# A helical minibinder against mannosyl-3-phosphoglycerate phosphatase

The binder covers a mixed surface on mannosyl-3-phosphoglycerate phosphatase from Thermococci. A strand and a helix of the target form a small hydrophobic patch, flanked by acidic side chains and by a loop that offers a proline, aromatic rings and exposed backbone. All structures and binding effects described here, however plausible, are computed and have not been measured.

Target sequence: MIRLIFLDIDKTLIPGYEPDPAKPIIEELKDMGFEIIFNSSKTRAEQEYYRKELEVETPFISENGSAIFIPKGYFPFDVKGKEVGNYIVIELGIRVEKIREELKKLENIYGLKYYGNSTKEEIEKFTGMPPELVPLAMEREYSETIFEWSRDGWEEVLVEGGFKVTMGSRFYTVHGNSDKGKAAKILLDFYKRLGQIESYAVGDSYNDFPMFEVVDKAFIVGSLKHKKAQNVSSIIDVLEVIK

Starting binder: QMSEEDKKWLADMAERIAQAKDKETLRDLYLQVFQKGAETGNARVIRATRKLMQIAQEKALAA

The binder meets this surface with its second and third helices. Each step mutates the baseline, meaning the best design so far, and is judged against it.

## The acidic edge and the proline loop

Step 1 makes R47M in helix 3, where the arginine forms salt bridges with target E27 and D31. The mutation is expected to reduce affinity greatly, and the variant cannot be placed reliably on the target. Methionine keeps much of the length but has no charge, which suggests that reach alone is insufficient beside these carboxylates.

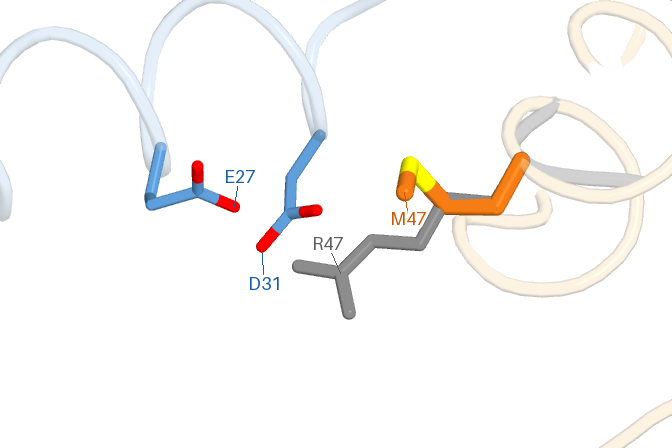
R47M overlaid on the baseline pose, with the old side chain gray, the new one orange, and target E27 and D31 blue. Dashes in these pictures mark polar contacts in a single prediction; the text follows the consensus of the predictions, so the two can differ.

Step 2, R47N, replaces the same partner of target E27 and D31 with a small amide. This is computed to be strongly unfavorable, again with no dependable binding mode. Asparagine can form hydrogen bonds, but is probably too short and too weakly attracted to the acids to stand in for arginine.

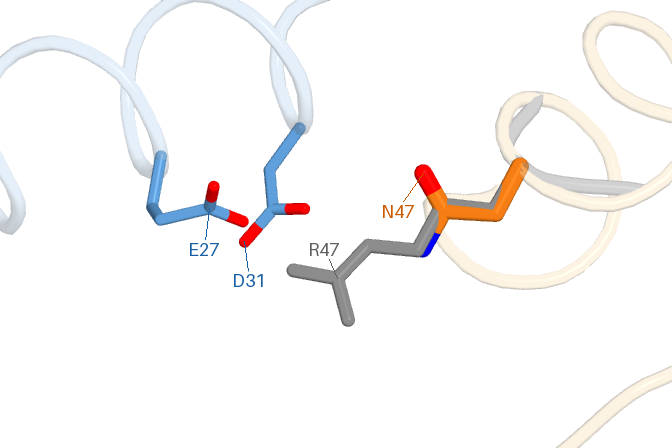
R47N overlaid on the baseline pose near target E27 and D31.

Step 3 moves to helix 2 with R27Q. The arginine lies against target P76 and F77 and pairs with D78. A large loss of affinity is expected, and the position of the binder becomes uncertain. Arginine likely does two jobs here, covering the loop with its aliphatic stem and meeting the acid with its charged tip.

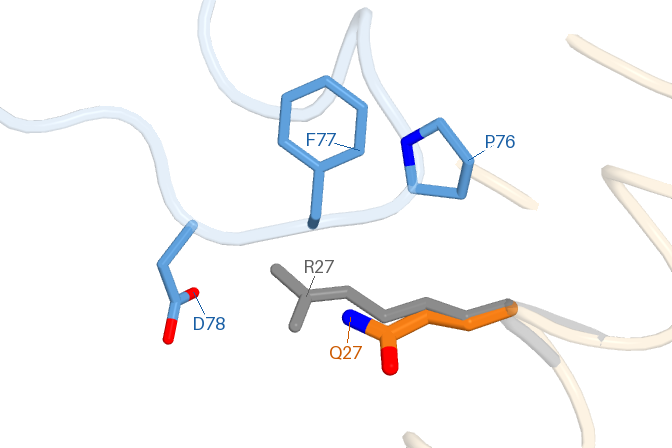
R27Q overlaid on the baseline pose beside target P76, F77 and D78.

## The end of helix 3 and the hydrophobic patch

Step 4 combines Q54K+Q57R. Binder Q54 only grazes target E57, while binder Q57 rests on target G73 and Y74 and hydrogen-bonds to the Y74 backbone. The pair is expected to enhance affinity greatly and becomes the baseline. K54 forms a salt bridge with target E57, and R57 keeps only the G73 contact. The new ion pair is a plausible source of the gain, but neither mutation is tested alone.

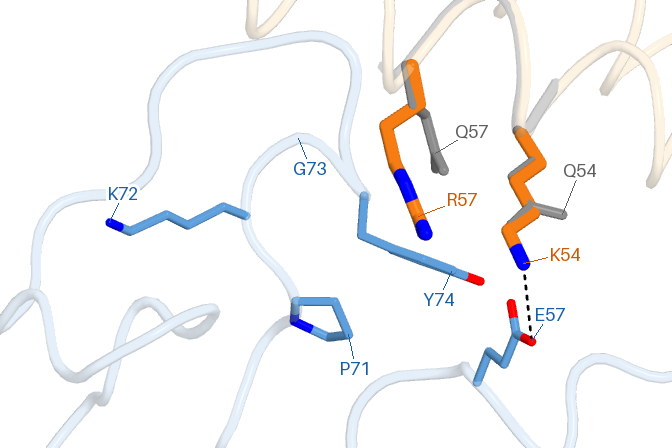
Q54K+Q57R with target E57 and the loop from P71 to Y74.

In step 5, F34V shrinks a helix 2 residue whose ring sits against target I2, E35, Y191 and L194. The change is computed to be highly unfavorable, and no convincing complex emerges. Valine is hydrophobic too, but presumably cannot span the patch as the ring does.

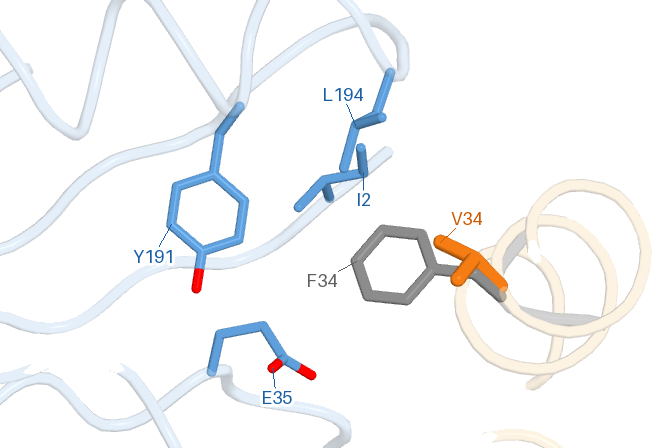
F34V overlaid on the baseline pose among target I2, E35, Y191 and L194.

Step 6, F34Y+R50Q, adds a hydroxyl to that ring and replaces an arginine that bonds to the target G33 backbone and pairs with target E35. Affinity is expected to fall sharply. Y34 touches target I2 and L194 but leaves E35 and Y191, and Q50 bonds to the target K30 backbone. Elsewhere, binder L31 gains target P76 and binder R57 pairs with target E57, while R47 loses a bond to the target E27 backbone and L61 loses target G73. Giving up both contacts with E35 may matter, although this step cannot divide the cost between the mutations.

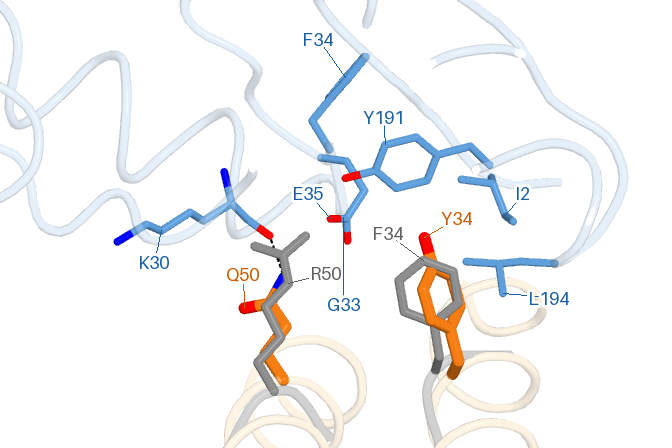
F34Y+R50Q with target I2, K30, G33, E35, Y191 and L194.

Step 7 tries R57M, at the arginine that rests on target G73. It is computed to be very unfavorable and leaves the binding mode unresolved. The modest glycine contact does not explain so large an effect. A polar side chain may be preferred beside the exposed loop backbone, which would also fit the starting glutamine.

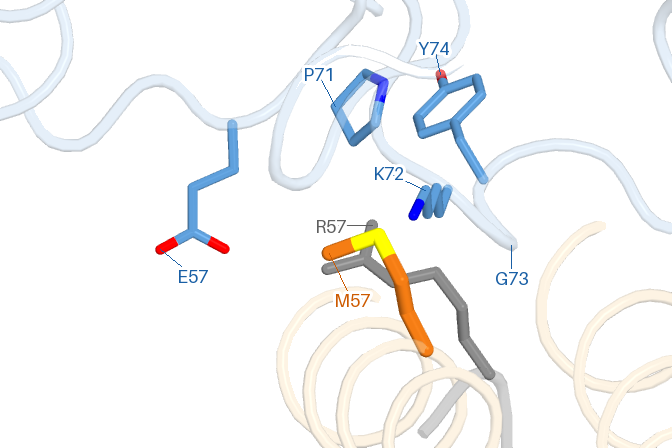
R57M near target E57 and the loop from P71 to Y74.

Step 8 makes F34Y alone, at the ring that meets target I2, E35, Y191 and L194. This is expected to reduce affinity. Tyrosine keeps the other packing and adds a hydrogen bond to E35, but loses Y191, and binder L61 again leaves target G73. The bond apparently does not repay a poorer fit. The larger loss in step 6 suggests that R50Q carries a cost of its own.

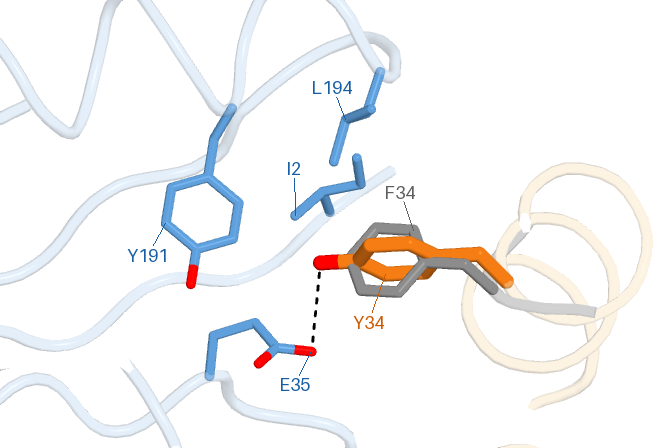
F34Y among target I2, E35, Y191 and L194.

## Both ends of the proline loop

Step 9 introduces R27P where the arginine engages target P76, F77 and D78. The computed effect is strongly unfavorable. Proline merely brushes P76, and although binder Y30 gains packing against target Y74, binder L31, R50 and L61 lose their respective contacts with target L194, G33 and G73. Such scattered losses suggest that proline also distorts or shifts helix 2.

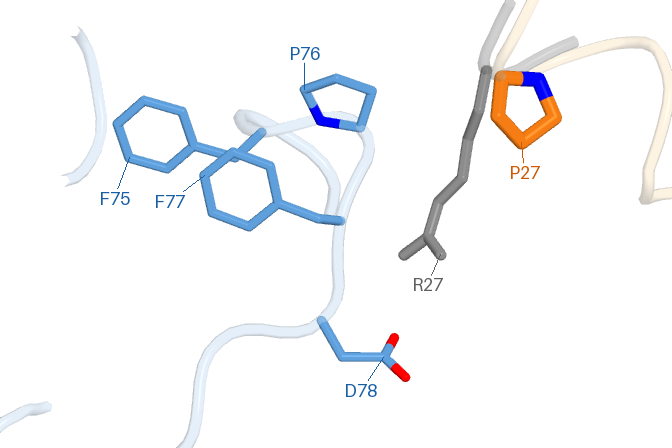
R27P beside target F75, P76, F77 and D78.

With R57E, step 10 reverses the charge of the side chain on target G73. The mutation is expected to reduce affinity substantially, and the binder has no well-defined placement. Repulsion from nearby target E57 is plausible, though it cannot account for the similar result with neutral methionine. Both replacements lack the side-chain hydrogen-bond donors of arginine and glutamine.

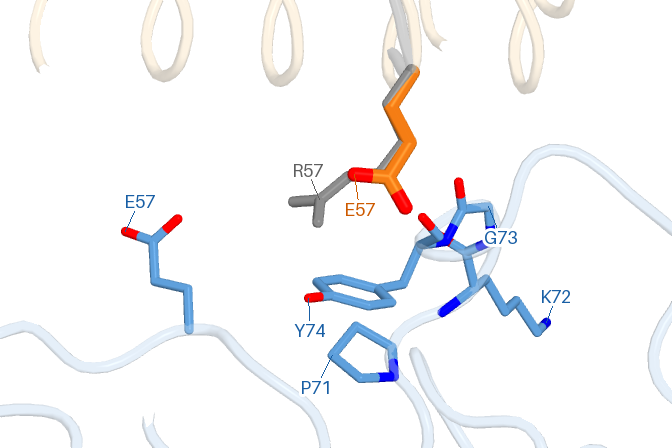
R57E overlaid on the baseline pose near target E57, K72, G73 and Y74.

Step 11 repeats R27Q, now alongside K54 and R57, again replacing the partner of target P76, F77 and D78. It is computed to be unfavorable, though less severely than in step 3. Glutamine stays on P76 but reaches neither F77 nor D78. The revised helix 3 may hold the complex together well enough to cushion that loss.

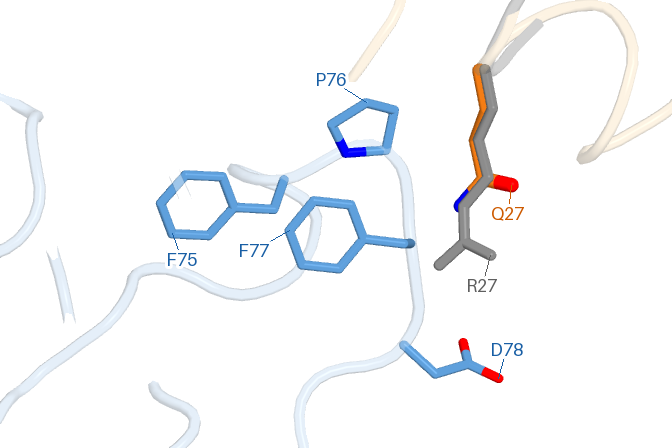
R27Q beside target F75, P76, F77 and D78.

## The start of helix 3 and the face of helix 2

Step 12 makes R44E, at a helix 3 position with no persistent target contact. The mutation is expected to enhance affinity and joins the baseline. E44 has no lasting contact either, but other binder residues adjust. Y30 settles against target Y74, and R50 lies along target K30 and bonds to its backbone, while R47 gives up its contacts with target E27 and K30. The contacts offer no clear explanation, and an indirect effect on the nearby arginines is only a possibility.

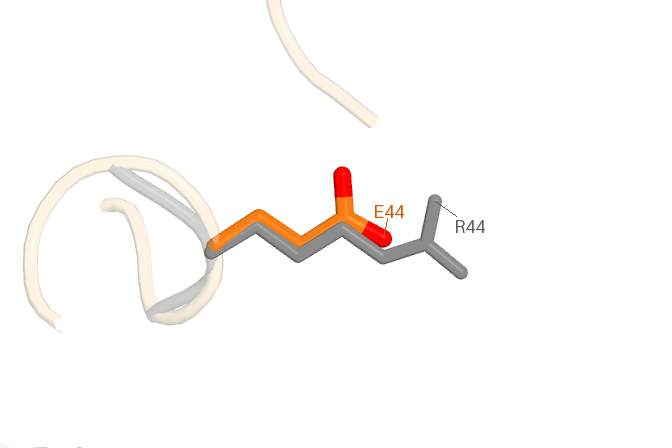
R44E, with no target residue near enough to draw.

In step 13, F34E puts a carboxylate in place of the ring on target I2, E35, Y191 and L194. A steep drop in affinity is expected, with no trustworthy arrangement of the two chains. Glutamate probably leaves the hydrophobic patch poorly covered while bringing a like charge close to E35.

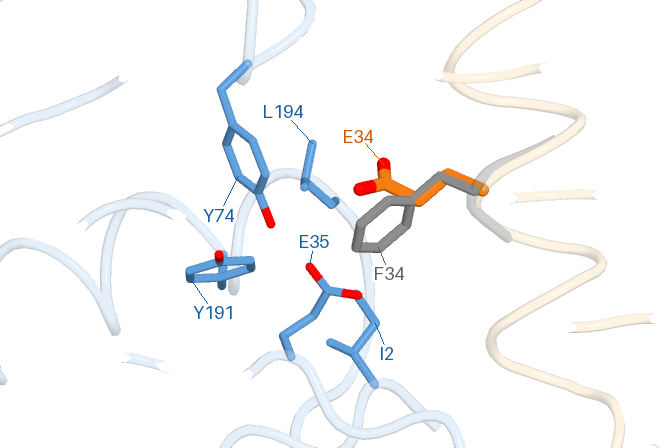
F34E overlaid on the baseline pose among target I2, E35, Y74, Y191 and L194.

Step 14, L31H, changes the leucine that leans on target L194. This is computed to be markedly unfavorable. Histidine keeps that contact and even adds a hydrogen bond to the L194 backbone, so the contacts do not explain the result. Partly burying a polar ring may cost more than the bond returns.

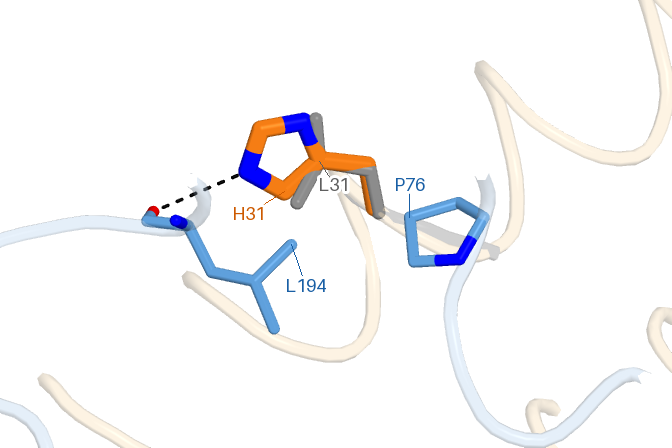
L31H with target P76 and L194.

Step 15 applies R27E to the arginine that spans target P76, F77 and D78. It is expected to reduce affinity by a wide margin. Only the P76 contact survives, as with glutamine in step 11, and the heavier penalty here is consistent with added repulsion from D78.

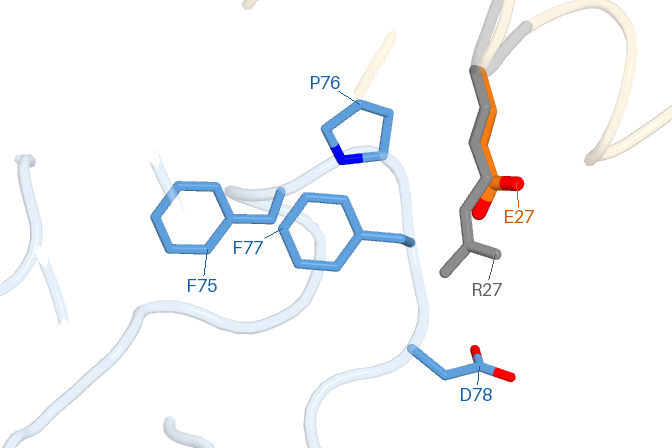
R27E beside target F75, P76, F77 and D78.

## The strand glutamate and the loop backbone

Step 16 makes M53R in helix 3, where methionine has no sustained contact with the target. The change is computed to be favorable and is carried forward. R53 forms a salt bridge with target E35, so the likely benefit is a long, charged side chain bringing an unused position into the interface.

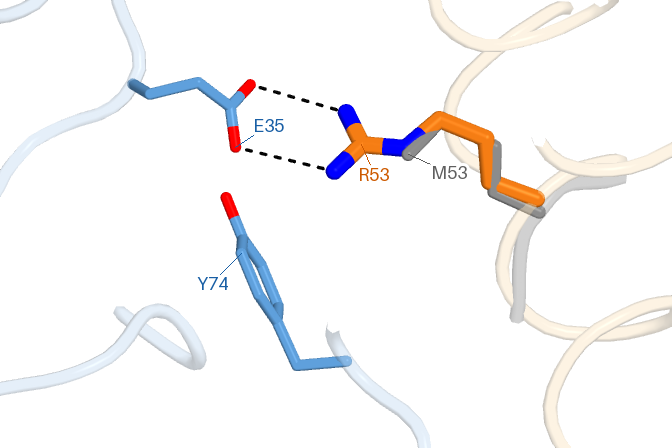
M53R with target E35 and Y74.

Step 17 tries L61Q near the binder's C terminus, where leucine covers target K72 and G73. Expected affinity is essentially unchanged, and the baseline keeps leucine. Glutamine stays against G73 and hydrogen-bonds to the K72 backbone, apparently an even trade of packing for a polar contact.

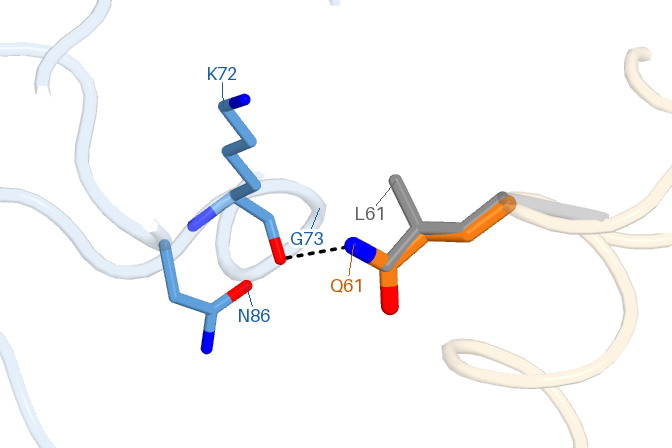
L61Q with target K72, G73 and N86.

In step 18, Y30L replaces a tyrosine that lies against target Y74 and P76 and bonds to the Y74 backbone. The mutation is computed to be about neutral, so tyrosine stays. L30 touches only P76, and binder L31 now reaches that proline too. This extra packing may offset the lost Y74 contacts.

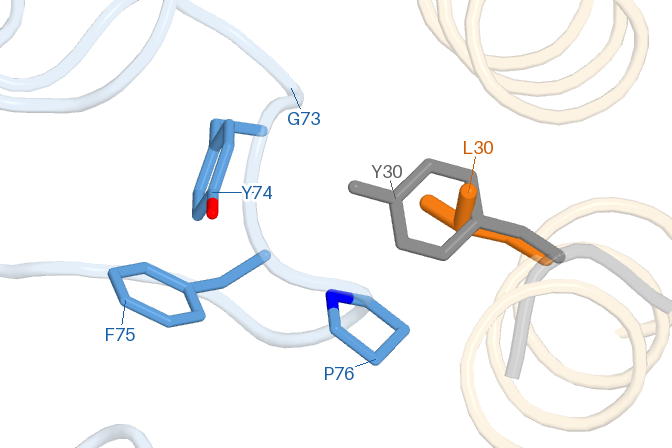
Y30L beside target G73, Y74, F75 and P76.

## The whole interface

The best design carries R44E+M53R+Q54K+Q57R and is expected to have much higher affinity than the starting binder.

Final binder: QMSEEDKKWLADMAERIAQAKDKETLRDLYLQVFQKGAETGNAEVIRATRKLRKIAREKALAA

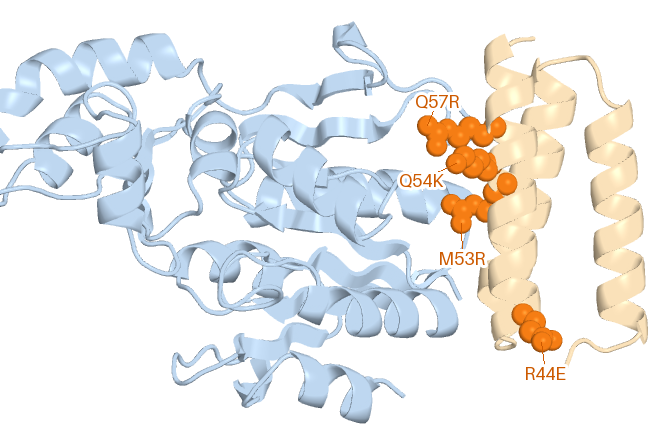
The final complex, with the target pale blue, the binder pale orange and the side chains that differ from the start as orange spheres.

The predictions favor a nonpolar center on helix 2. Binder F34 covers target I2, E35, Y191 and L194, with binder L31 beside it on L194. Smaller, acidic or hydroxyl-bearing replacements for F34 are all disfavored, as is histidine at 31, even where a new hydrogen bond forms.

Around that center, the predictions favor long, positive side chains facing the target's acids: binder R27 with target D78 and the adjoining P76 and F77, R47 with target D31, R53 with target E35, and K54 with target E57. Arginine also suits binder positions 50 and 57. In the final model, R50 bonds to the backbone of target K30 and F34, and R57 to that of target K72. The preference for positive charge is local, since glutamate is favored over arginine at binder position 44, off the contact surface.

The changes to avoid, by these predictions, are neutral replacements for R27 or R47, methionine at 57, acids at 27 or 57, and proline at 27. Binder positions 30 and 61 offer more freedom, accepting leucine and glutamine respectively with little change in expected affinity.